Antibody Fv designs against MORN repeat-containing protein 5

Target, from Thalassiosirophycidae (possibly one domain of the protein): MDSSKNNQRPTEEQRPRSLSVENSNYTIAGIKGKYTGEINQEGKPHGSGSFVREHGGITYVGEWRDGGRVREGAYYNGGRLLGNVVWE

Starting Fv: VH: EVKLVESGGGLVKPGGSLKLSCAASGFTSRFPLMSWVRQTADKRLEWVASILTPSNTSYSGSVKGRFTISRDIARNILYLQMSSLRSEDTAMYYCARPYGYSGEFAYWGQGTLVTVSA VL: DVVVTQTPLSLPVSLGDQASISCRSSQSVVTSFGQTFVEWYLQKPGQSPKLLIYKVSNRFSGVPDRFSGSGSGTDFTLKISRVEAEDLGVYYCFQRTESTDTFGGGTKLEIK

Predicted structure:
């Protein structure tokens, strides 16, 4: 995906190349929270995104594919890193 | 090409305010932890603040309560609002971000100079 | 509060020498995930710092394999197996914990 569109934008070419949501309600692996990031056509996390749990405040930031976590990401609490993880 | 560009530095009197900006481009991930790091004239480095989301921020003790970090995710801009400035805040201010989710300061800008002087 | 002590402050070397820089913490820096986030940076004159090593021992992309990082607990080391002229500058260790981020005071690697 080309993410450089802030530099050249005809009016009709300002359409997003990927779908995204902000601070939207999701349940991921049985945990309710807010997701911000890219989604696929089915509305599932897909691409880069963050998920903050409704309770406890732990935030995951990482890569997603069809609703599942892929490649790598990191867990934070209060802006402080708890650890990073790699997924298969 | 990955690029970070800071701006907004200048000369300000003690007690004054200043807002720094950092424009980021060439990155594939939209949601990295973004940070401000400053370097004083004696070449010491000091982490200043980091932001993941508006509710996920952290500050060094030396600036907490006086500085506010924020970001515009859609425009890929990082900000530092500085208030109640002191002479010890004089430094070159860098923005920085990780590569992916590792190496907290893998990419740095060129810096913007803040001078706090009567 | 975590205190990070970096030694030596100045390290004169001849080209081709091995160099070793120490970074010590007043407290263990292992996170609740059992992970250690110690990083090493090089700043050449007139430039911004550059990442060399992350997570104790991983070389960042493009960093020559003559650079290596090691350590655990409170003691961490950066080694340069054969110093080249392009390696001269100031080296900083960096520690990221669940409470704060802290840089070491720096080590100037210089020819002598």
């Amino acid at each position: 995906m080309d993410s450089s569109k802030n530099n050249q934008r005809p009016t009709e070419e300002q359409r997003p190349r990927s779908l995204s949501v902000e601070n939207s309600n999701y349940t991921i692996a049985g945990i309710k929270g807010k997701y911000t990031g890219e989604i696929n056509q089915e509305g599932k996390p897909h691409g880069s995104g963050s998920f903050v749990r409704e309770h406890g405040g732990i935030t995951y930031v990482g890569e997603w594919r069809d609703g599942g976590r892929v490649r790598e990401g990191a867990y934070y609490n209060g802006g402080r890193l708890l650890g990073n993880v790699v997924w298969e | 090409e990955v690029k970070l560009v800071e701006s907004g530095g200048g000369l300000v009197k003690p007690g004054g305010s200043l807002k720094l900006s950092c424009a980021a481009s060439g990155f594939t991930s939209r949601f990295p932890l973004m940070s401000w790091v400053r370097q004083t004239a004696d070449k010491r480095l000091e982490w200043v603040a980091s932001i993941l989301t508006p509710s996920n921020t952290s500050y060094s003790g030396s600036v907490k309560g006086r500085f506010t970090i924020s970001r515009d995710i859609a425009r890929n801009i990082l900000y530092l609002q500085m208030s109640s400035l002191r002479s010890e805040d004089t430094a070159m201010y860098y923005c920085a971000r990780p590569y992916g989710y590792s190496g907290e300061f893998a990419y740095w800008g060129q810096g913007t100079l803040v001078t706090v002087s009567a | 509060d975590v205190v990070v002590t970096q030694t030596p402050l100045s390290l004169p070397v001849s080209l081709g020498d091995q160099a070793s820089i120490s970074c010590r913490s007043s407290q263990s820096v292992v996170t609740s995930f059992g992970q250690t986030f110690v990083e090493w940076y090089l700043q050449k004159p007139g430039q911004s710092p550059k990442l060399l090593i992350y997570k104790v021992s991983n070389r960042f992309s493009g960093v020559p394999d003559r650079f290596s990082g090691s350590g655990s607990g409170t003691d961490f080391t950066l080694k340069i197996s054969r110093v080249e002229a392009e390696d001269l500058g100031v080296y900083y260790c960096f520690q990221r914990t669940e409470s704060t981020d802290t840089f070491g005071g720096g080590t100037k690697l210089e020819i002598k």

The site lies mainly on target strands, including Ser48 to Ser50, Val61 to Glu63, Glu72 to Asn77 and Arg80 to Asn84, with Glu22, Gly78 and Gly79 in loops. Binder residues are marked heavy or light, and all others belong to the target. Numbering is sequential along each chain, rather than by an antibody scheme. Every structure and binding effect here is computed, not measured. Each variant is built on and compared with the working design, the best so far, initially the starting Fv.

1. Light S32T, Q35A and R96G give a variant that is less likely to bind, by the model. In CDR-L1, light Gln35 lies against Gly83 and hydrogen-bonds to the Asn84 backbone, which alanine's methyl group cannot do. Light Gly96 gives up the arginine's packing on Leu81, and light Thr32 loses a marginal contact. Either packing loss may contribute.

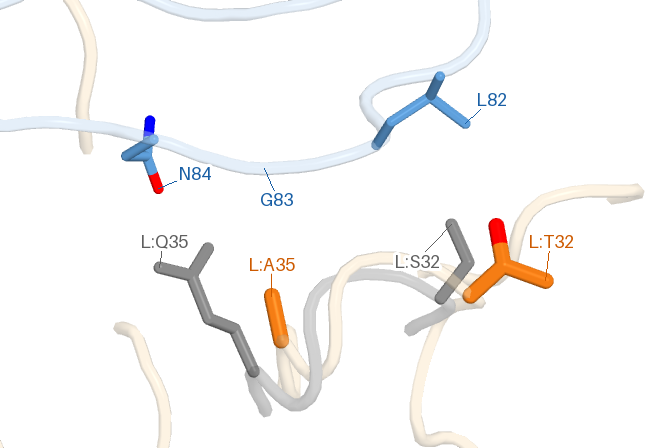
Light Q35A and S32T near target Leu82, Gly83 and Asn84, with old side chains gray, new ones orange and target residues blue. Dashes in these pictures mark polar contacts in a single prediction; the text follows the consensus of the predictions, so the two can differ.

2. With heavy F31I and light F33K and K55R, predicted binding becomes far less likely. Heavy Phe31 in CDR-H1 covers Thr36, Gly37, Ser48 and Gly49, while isoleucine reaches only Gly49. Light Lys33 keeps Tyr75 and Leu82 but loses Gly83 and brings a positive charge near Arg53. These costs seem to outweigh a new hydrogen bond from light Arg55 to Asn84.

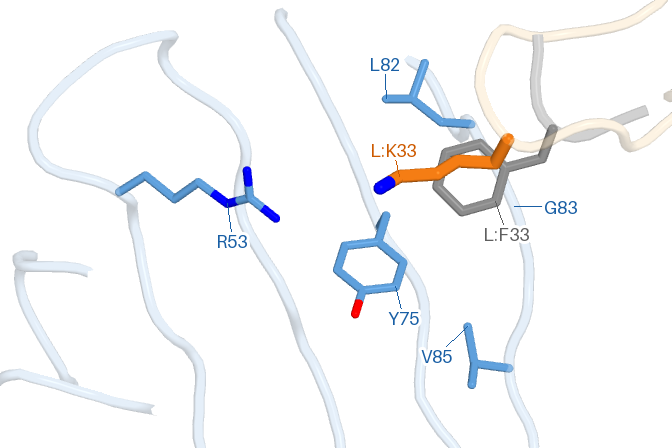
Light F33K with target Arg53, Tyr75, Leu82 and Gly83.

3. Heavy S29Y and S102T make binding more likely, by the model, and this variant becomes the working design. Heavy Tyr29 rests on Ser48, which the serine only grazes. In CDR-H3, heavy Thr102 packs against Asn84, where serine has no lasting contact. The added packing plausibly compensates for a lost hydrogen bond between the heavy Tyr101 backbone and Asn84.

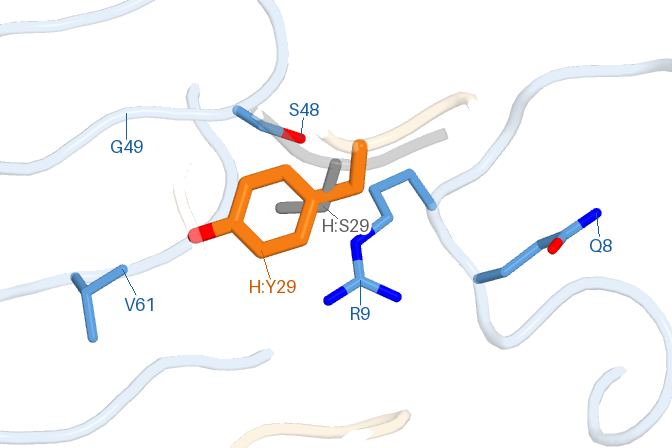
Heavy S29Y near target Ser48 and Gly49, with the old binder overlaid on the new pose.

4. The model rates heavy P32I, S55T and P98G more likely to bind, and all are carried forward. None of the new residues holds a steady target contact. Elsewhere, heavy Arg30 gains a salt bridge to Glu22 and heavy Phe31 extends onto Ser50 and Val61, while heavy Leu33 and Leu52 lose some packing. Removing the prolines may let the loops settle differently.

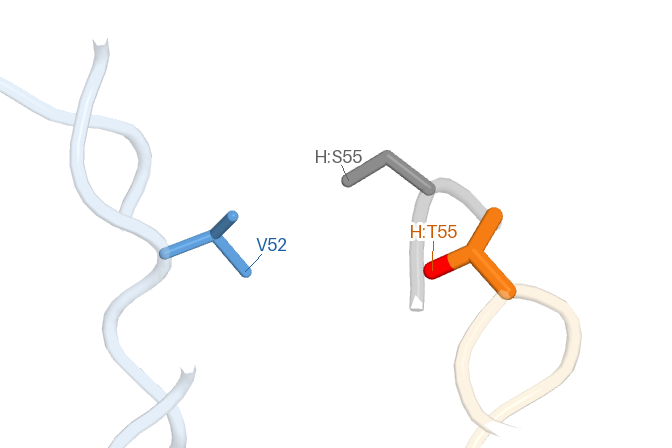
Heavy S55T beside target Val52.

5. Heavy T102G with light F33D and Q35S is far less likely to bind, by the model. No reliable pose emerges, so the new contacts are unknown. The edits remove heavy Thr102 from Leu81 and Asn84, the light Phe33 ring from Tyr75, Leu82 and Gly83, and light Gln35 from Gly83 and Asn84. Shrinking them together probably leaves this patch poorly covered.

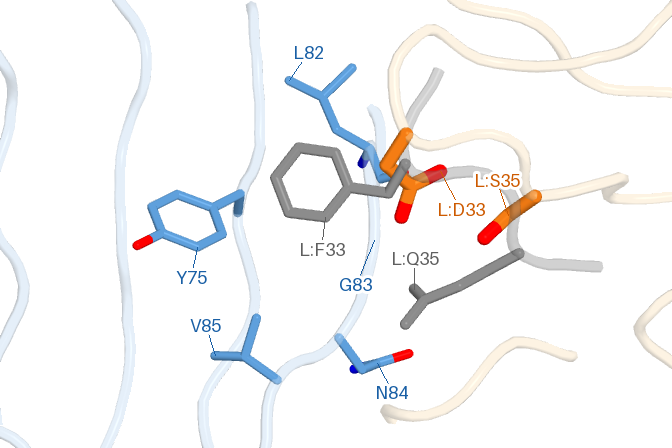
Light F33D and Q35S with target Tyr75, Leu82, Gly83 and Asn84.

6. Heavy G26N and light F37N lower the modelled chance of binding. Light Phe37 packs on Leu81 and Gly83, whereas asparagine hydrogen-bonds to the Leu81 backbone, apparently a poor trade for a nonpolar ring. Heavy Asn26 loses the glycine's faint contact with Gln8. The pose moves, and heavy Ser58 loses its hydrogen bond to Gly79.

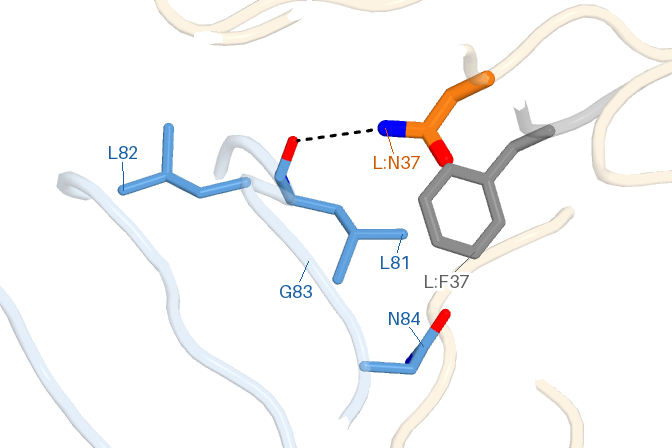
Light F37N near target Leu81, Leu82 and Gly83.

7. For heavy F31W and Y101A, the prediction is that binding is much less likely. Heavy Tyr101 spans Val61 to Glu63, Glu72 and Gly73, with hydrogen bonds to Glu63 and Arg9, while alanine meets only Asn84. Despite its size, heavy Trp31 covers less than phenylalanine, losing Gly37, Ser50 and Val61 in a shifted pose. Fit seems to matter more than bulk.

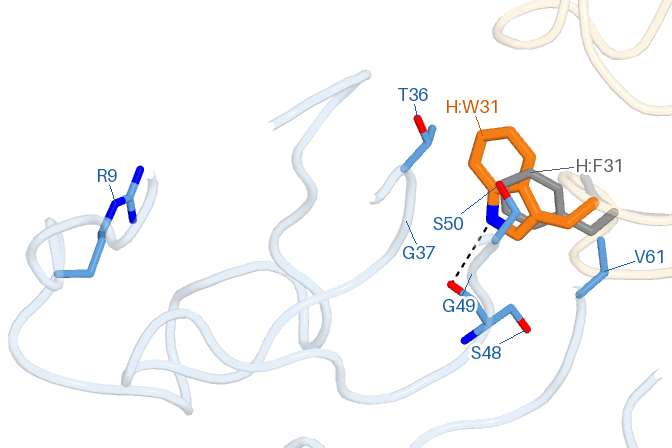
Heavy F31W with target Thr36, Gly37, Ser48 to Ser50 and Val61.

8. A variant with heavy T57H and light Q35H is far less likely to bind, by the model. Light His35 still packs on Gly83, but its hydrogen bond goes to the Asn84 side chain instead of the backbone. Heavy residue 57 only brushes Gly78 and Gly79 either way. The pose shifts and neighbouring CDR-H2 contacts with Gly79 disappear, though these changes do not clearly explain so large a drop.

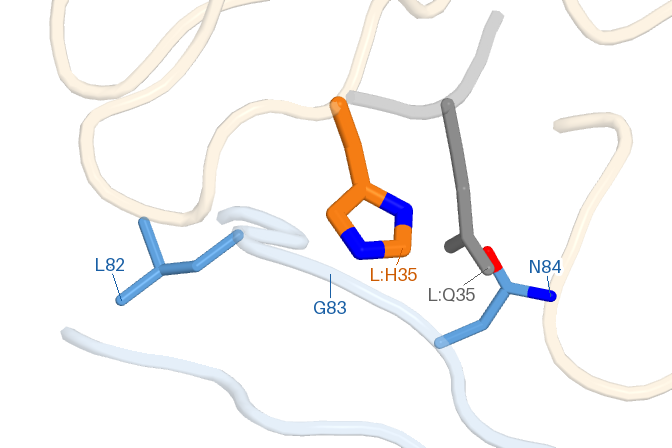
Light Q35H near target Leu82, Gly83 and Asn84.

9. Heavy T57P and E104D with light D101N leave the Fv less likely to bind in the model. Neutral light Asn101 gives up the aspartate's salt bridge to Arg80. Heavy residues 57 and 104 have little or no target contact before or after. Heavy Tyr101 also loses its packing on Gly62 and hydrogen bond to Glu63, so the cost could be indirect.

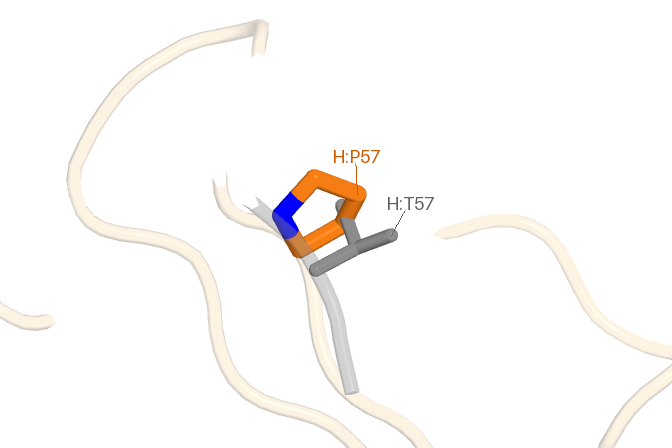
Heavy T57P, with no target residue near enough to draw.

10. Binding is predicted to be far less likely after heavy R30E and light F37H. Reversing the charge of heavy Arg30 removes its salt bridge with Glu22. Light His37, smaller and more polar than phenylalanine, keeps Leu81 but loses Gly83, and heavy Asn56 comes away from Gly79. Either edit could be responsible.

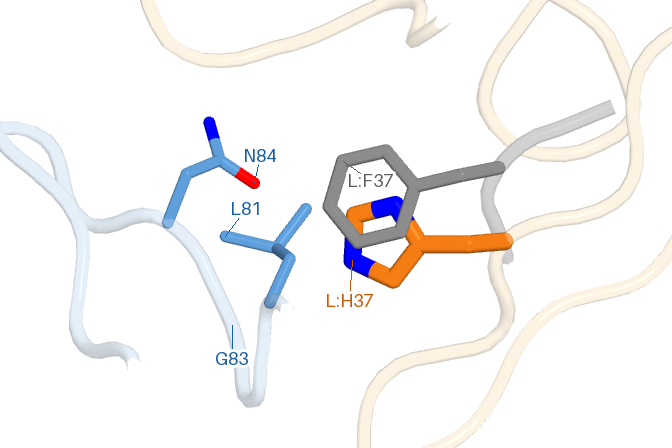
Light F37H with target Leu81, Gly83 and Asn84.

11. Light S61A and S99A leave the modelled likelihood of binding about the same and are not kept. Light residue 61 has no steady target contact, and light residue 99 only skims Arg80 as serine or alanine. Neither hydroxyl appears important, although heavy Phe31 loses contact with Val61.

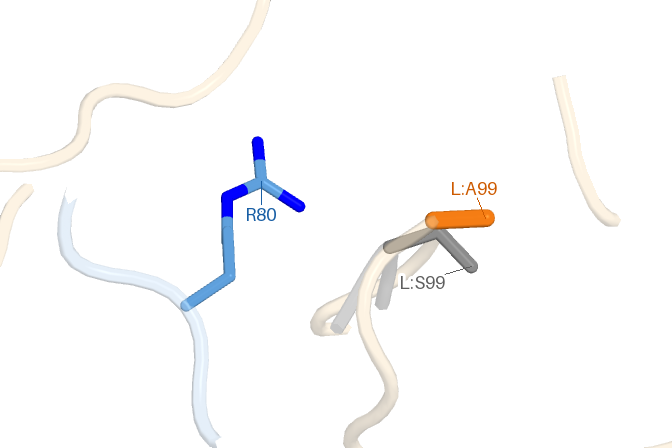
Light S99A beside target Arg80.

12. By the model, heavy F31L and S58V with light F33N are less likely to bind. Heavy Leu31 gains a backbone hydrogen bond to Ser48 but leaves Thr36 and Gly37 uncovered. Heavy Val58 packs on Gly79 and Arg80 without serine's hydrogen bond, and light Asn33 retains only Gly83. The pose shifts, and heavy Arg30 trades Glu22 for Glu12 and Glu63. The lost aromatic packing is a plausible cause.

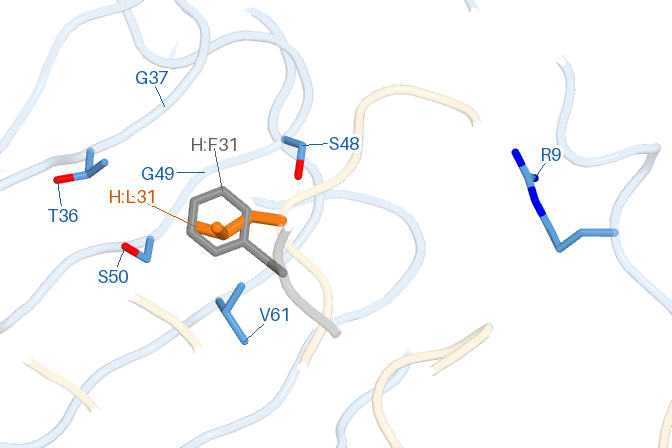
Heavy F31L with target Thr36, Gly37, Ser48 to Ser50 and Val61.

13. Heavy T57I and E104P with light D101N raise the predicted likelihood of binding, and the working design takes all of them. The contacts do not explain this. Heavy Ile57 only grazes Gly78 and Gly79, as threonine does, and heavy Pro104, like glutamate, makes no steady contact, though it may stiffen CDR-H3. Light Asn101 again gives up the Arg80 salt bridge, so that loss seems unlikely to explain variant 9 by itself.

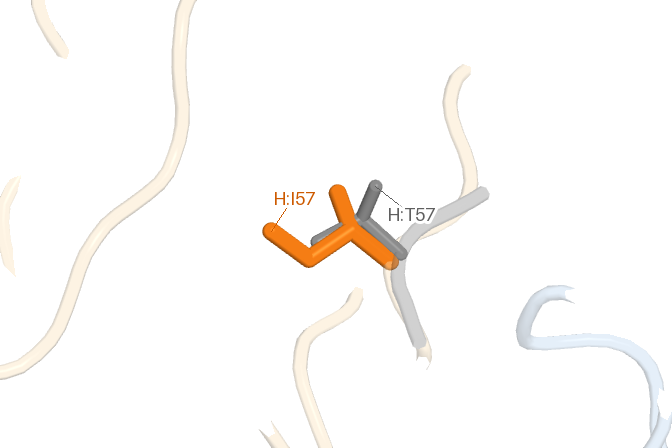
Heavy T57I, with no target residue within drawing range.

14. With heavy N56S, T102Y and P104A, the model finds binding less likely. Heavy Ser56 keeps the hydrogen bond to Thr59 but lacks asparagine's packing and its bond to the Gly79 backbone, probably because it is shorter. Heavy Tyr102 hydrogen-bonds to Glu72 and stays on Asn84 but loses Leu81. Heavy residue 104 remains off the target, while heavy Tyr101 loses its backbone bond to Tyr76.

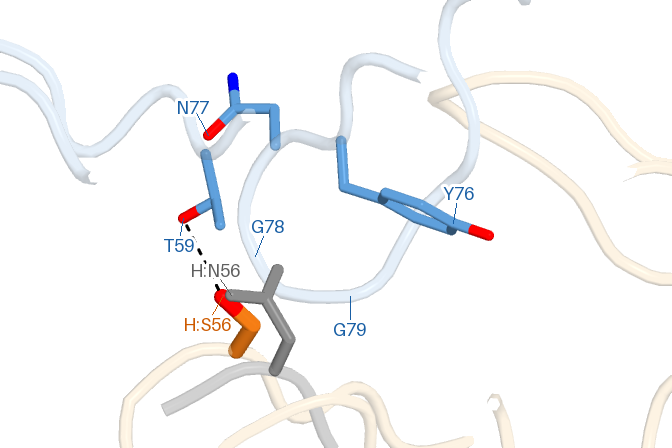
Heavy N56S near target Thr59, Gly78 and Gly79.

15. Heavy R30S and Y101M with light E98L are far less likely to bind, the model predicts. Heavy Met101 still lies on Val61 and Gly62 and gains a backbone bond to Glu72, but has no hydroxyl for Glu63 and covers less surface. Heavy Ser30 swaps the Glu22 salt bridge for a hydrogen bond to Glu38, and light Leu98 loses the glutamate's packing on Leu82. The pose moves and heavy Asn56 loses its hydrogen bonds, so the cost is probably shared.

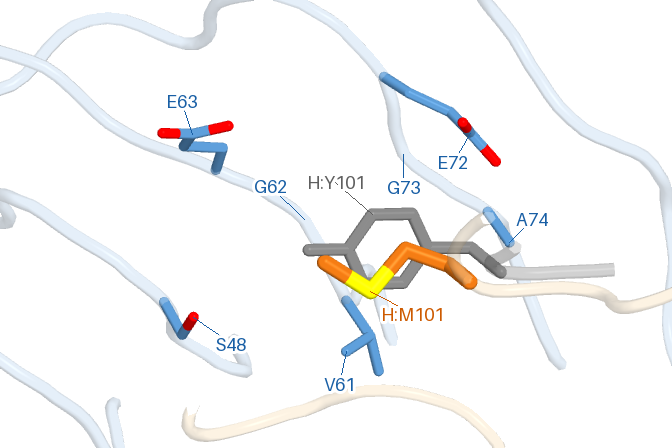
Heavy Y101M with target Val61 to Glu63, Glu72 and Gly73.

The best design is variant 13, which carries heavy S29Y, P32I, S55T, T57I, P98G, S102T and E104P, plus light D101N. By the model it is far more likely to bind than the starting Fv, and its interface is predicted with confidence.

Final Fv: VH: EVKLVESGGGLVKPGGSLKLSCAASGFTYRFILMSWVRQTADKRLEWVASILTPTNISYSGSVKGRFTISRDIARNILYLQMSSLRSEDTAMYYCARGYGYTGPFAYWGQGTLVTVSA VL: DVVVTQTPLSLPVSLGDQASISCRSSQSVVTSFGQTFVEWYLQKPGQSPKLLIYKVSNRFSGVPDRFSGSGSGTDFTLKISRVEAEDLGVYYCFQRTESTNTFGGGTKLEIK

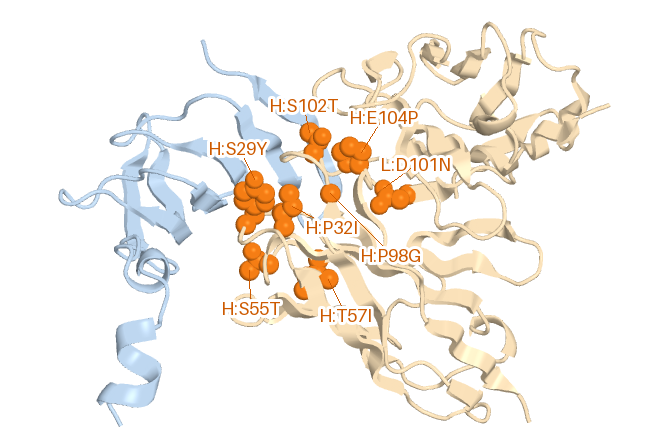
The final complex, with the target pale blue, the binder pale orange and side chains that differ from the start as orange spheres.

The predictions favor aromatic rings over this target's glycine-rich strands, where missing side chains let a flat ring approach the backbone. Heavy Phe31 covers Thr36, Gly37 and Ser48 to Ser50. Heavy Tyr101 spans Val61 to Glu63, Glu72 and Gly73, and hydrogen-bonds to Glu63. Light Phe33 and Phe37 cover Tyr75 and Leu81 to Gly83.

Around these rings, the favored design has a positive charge at heavy 30 for Glu22, a leucine at heavy 52 for Val61 and Tyr76, and a compact threonine at heavy 102 for Leu81 and Asn84. Its hydrogen bonds to the target backbone include heavy Asn56 and Ser58 to Gly79, and light Gln35 to Asn84. A salt bridge to Arg80 appears dispensable, and positions with little contact, such as heavy 32, 57, 98 and 104, are worth varying.

The predictions argue against smaller, charged or more polar replacements for the rings, tryptophan at heavy 31, and replacing heavy Arg30 or light Gln35. Since every variant combines edits, these preferences are inferred from recurring patterns, and no single edit's effect is isolated.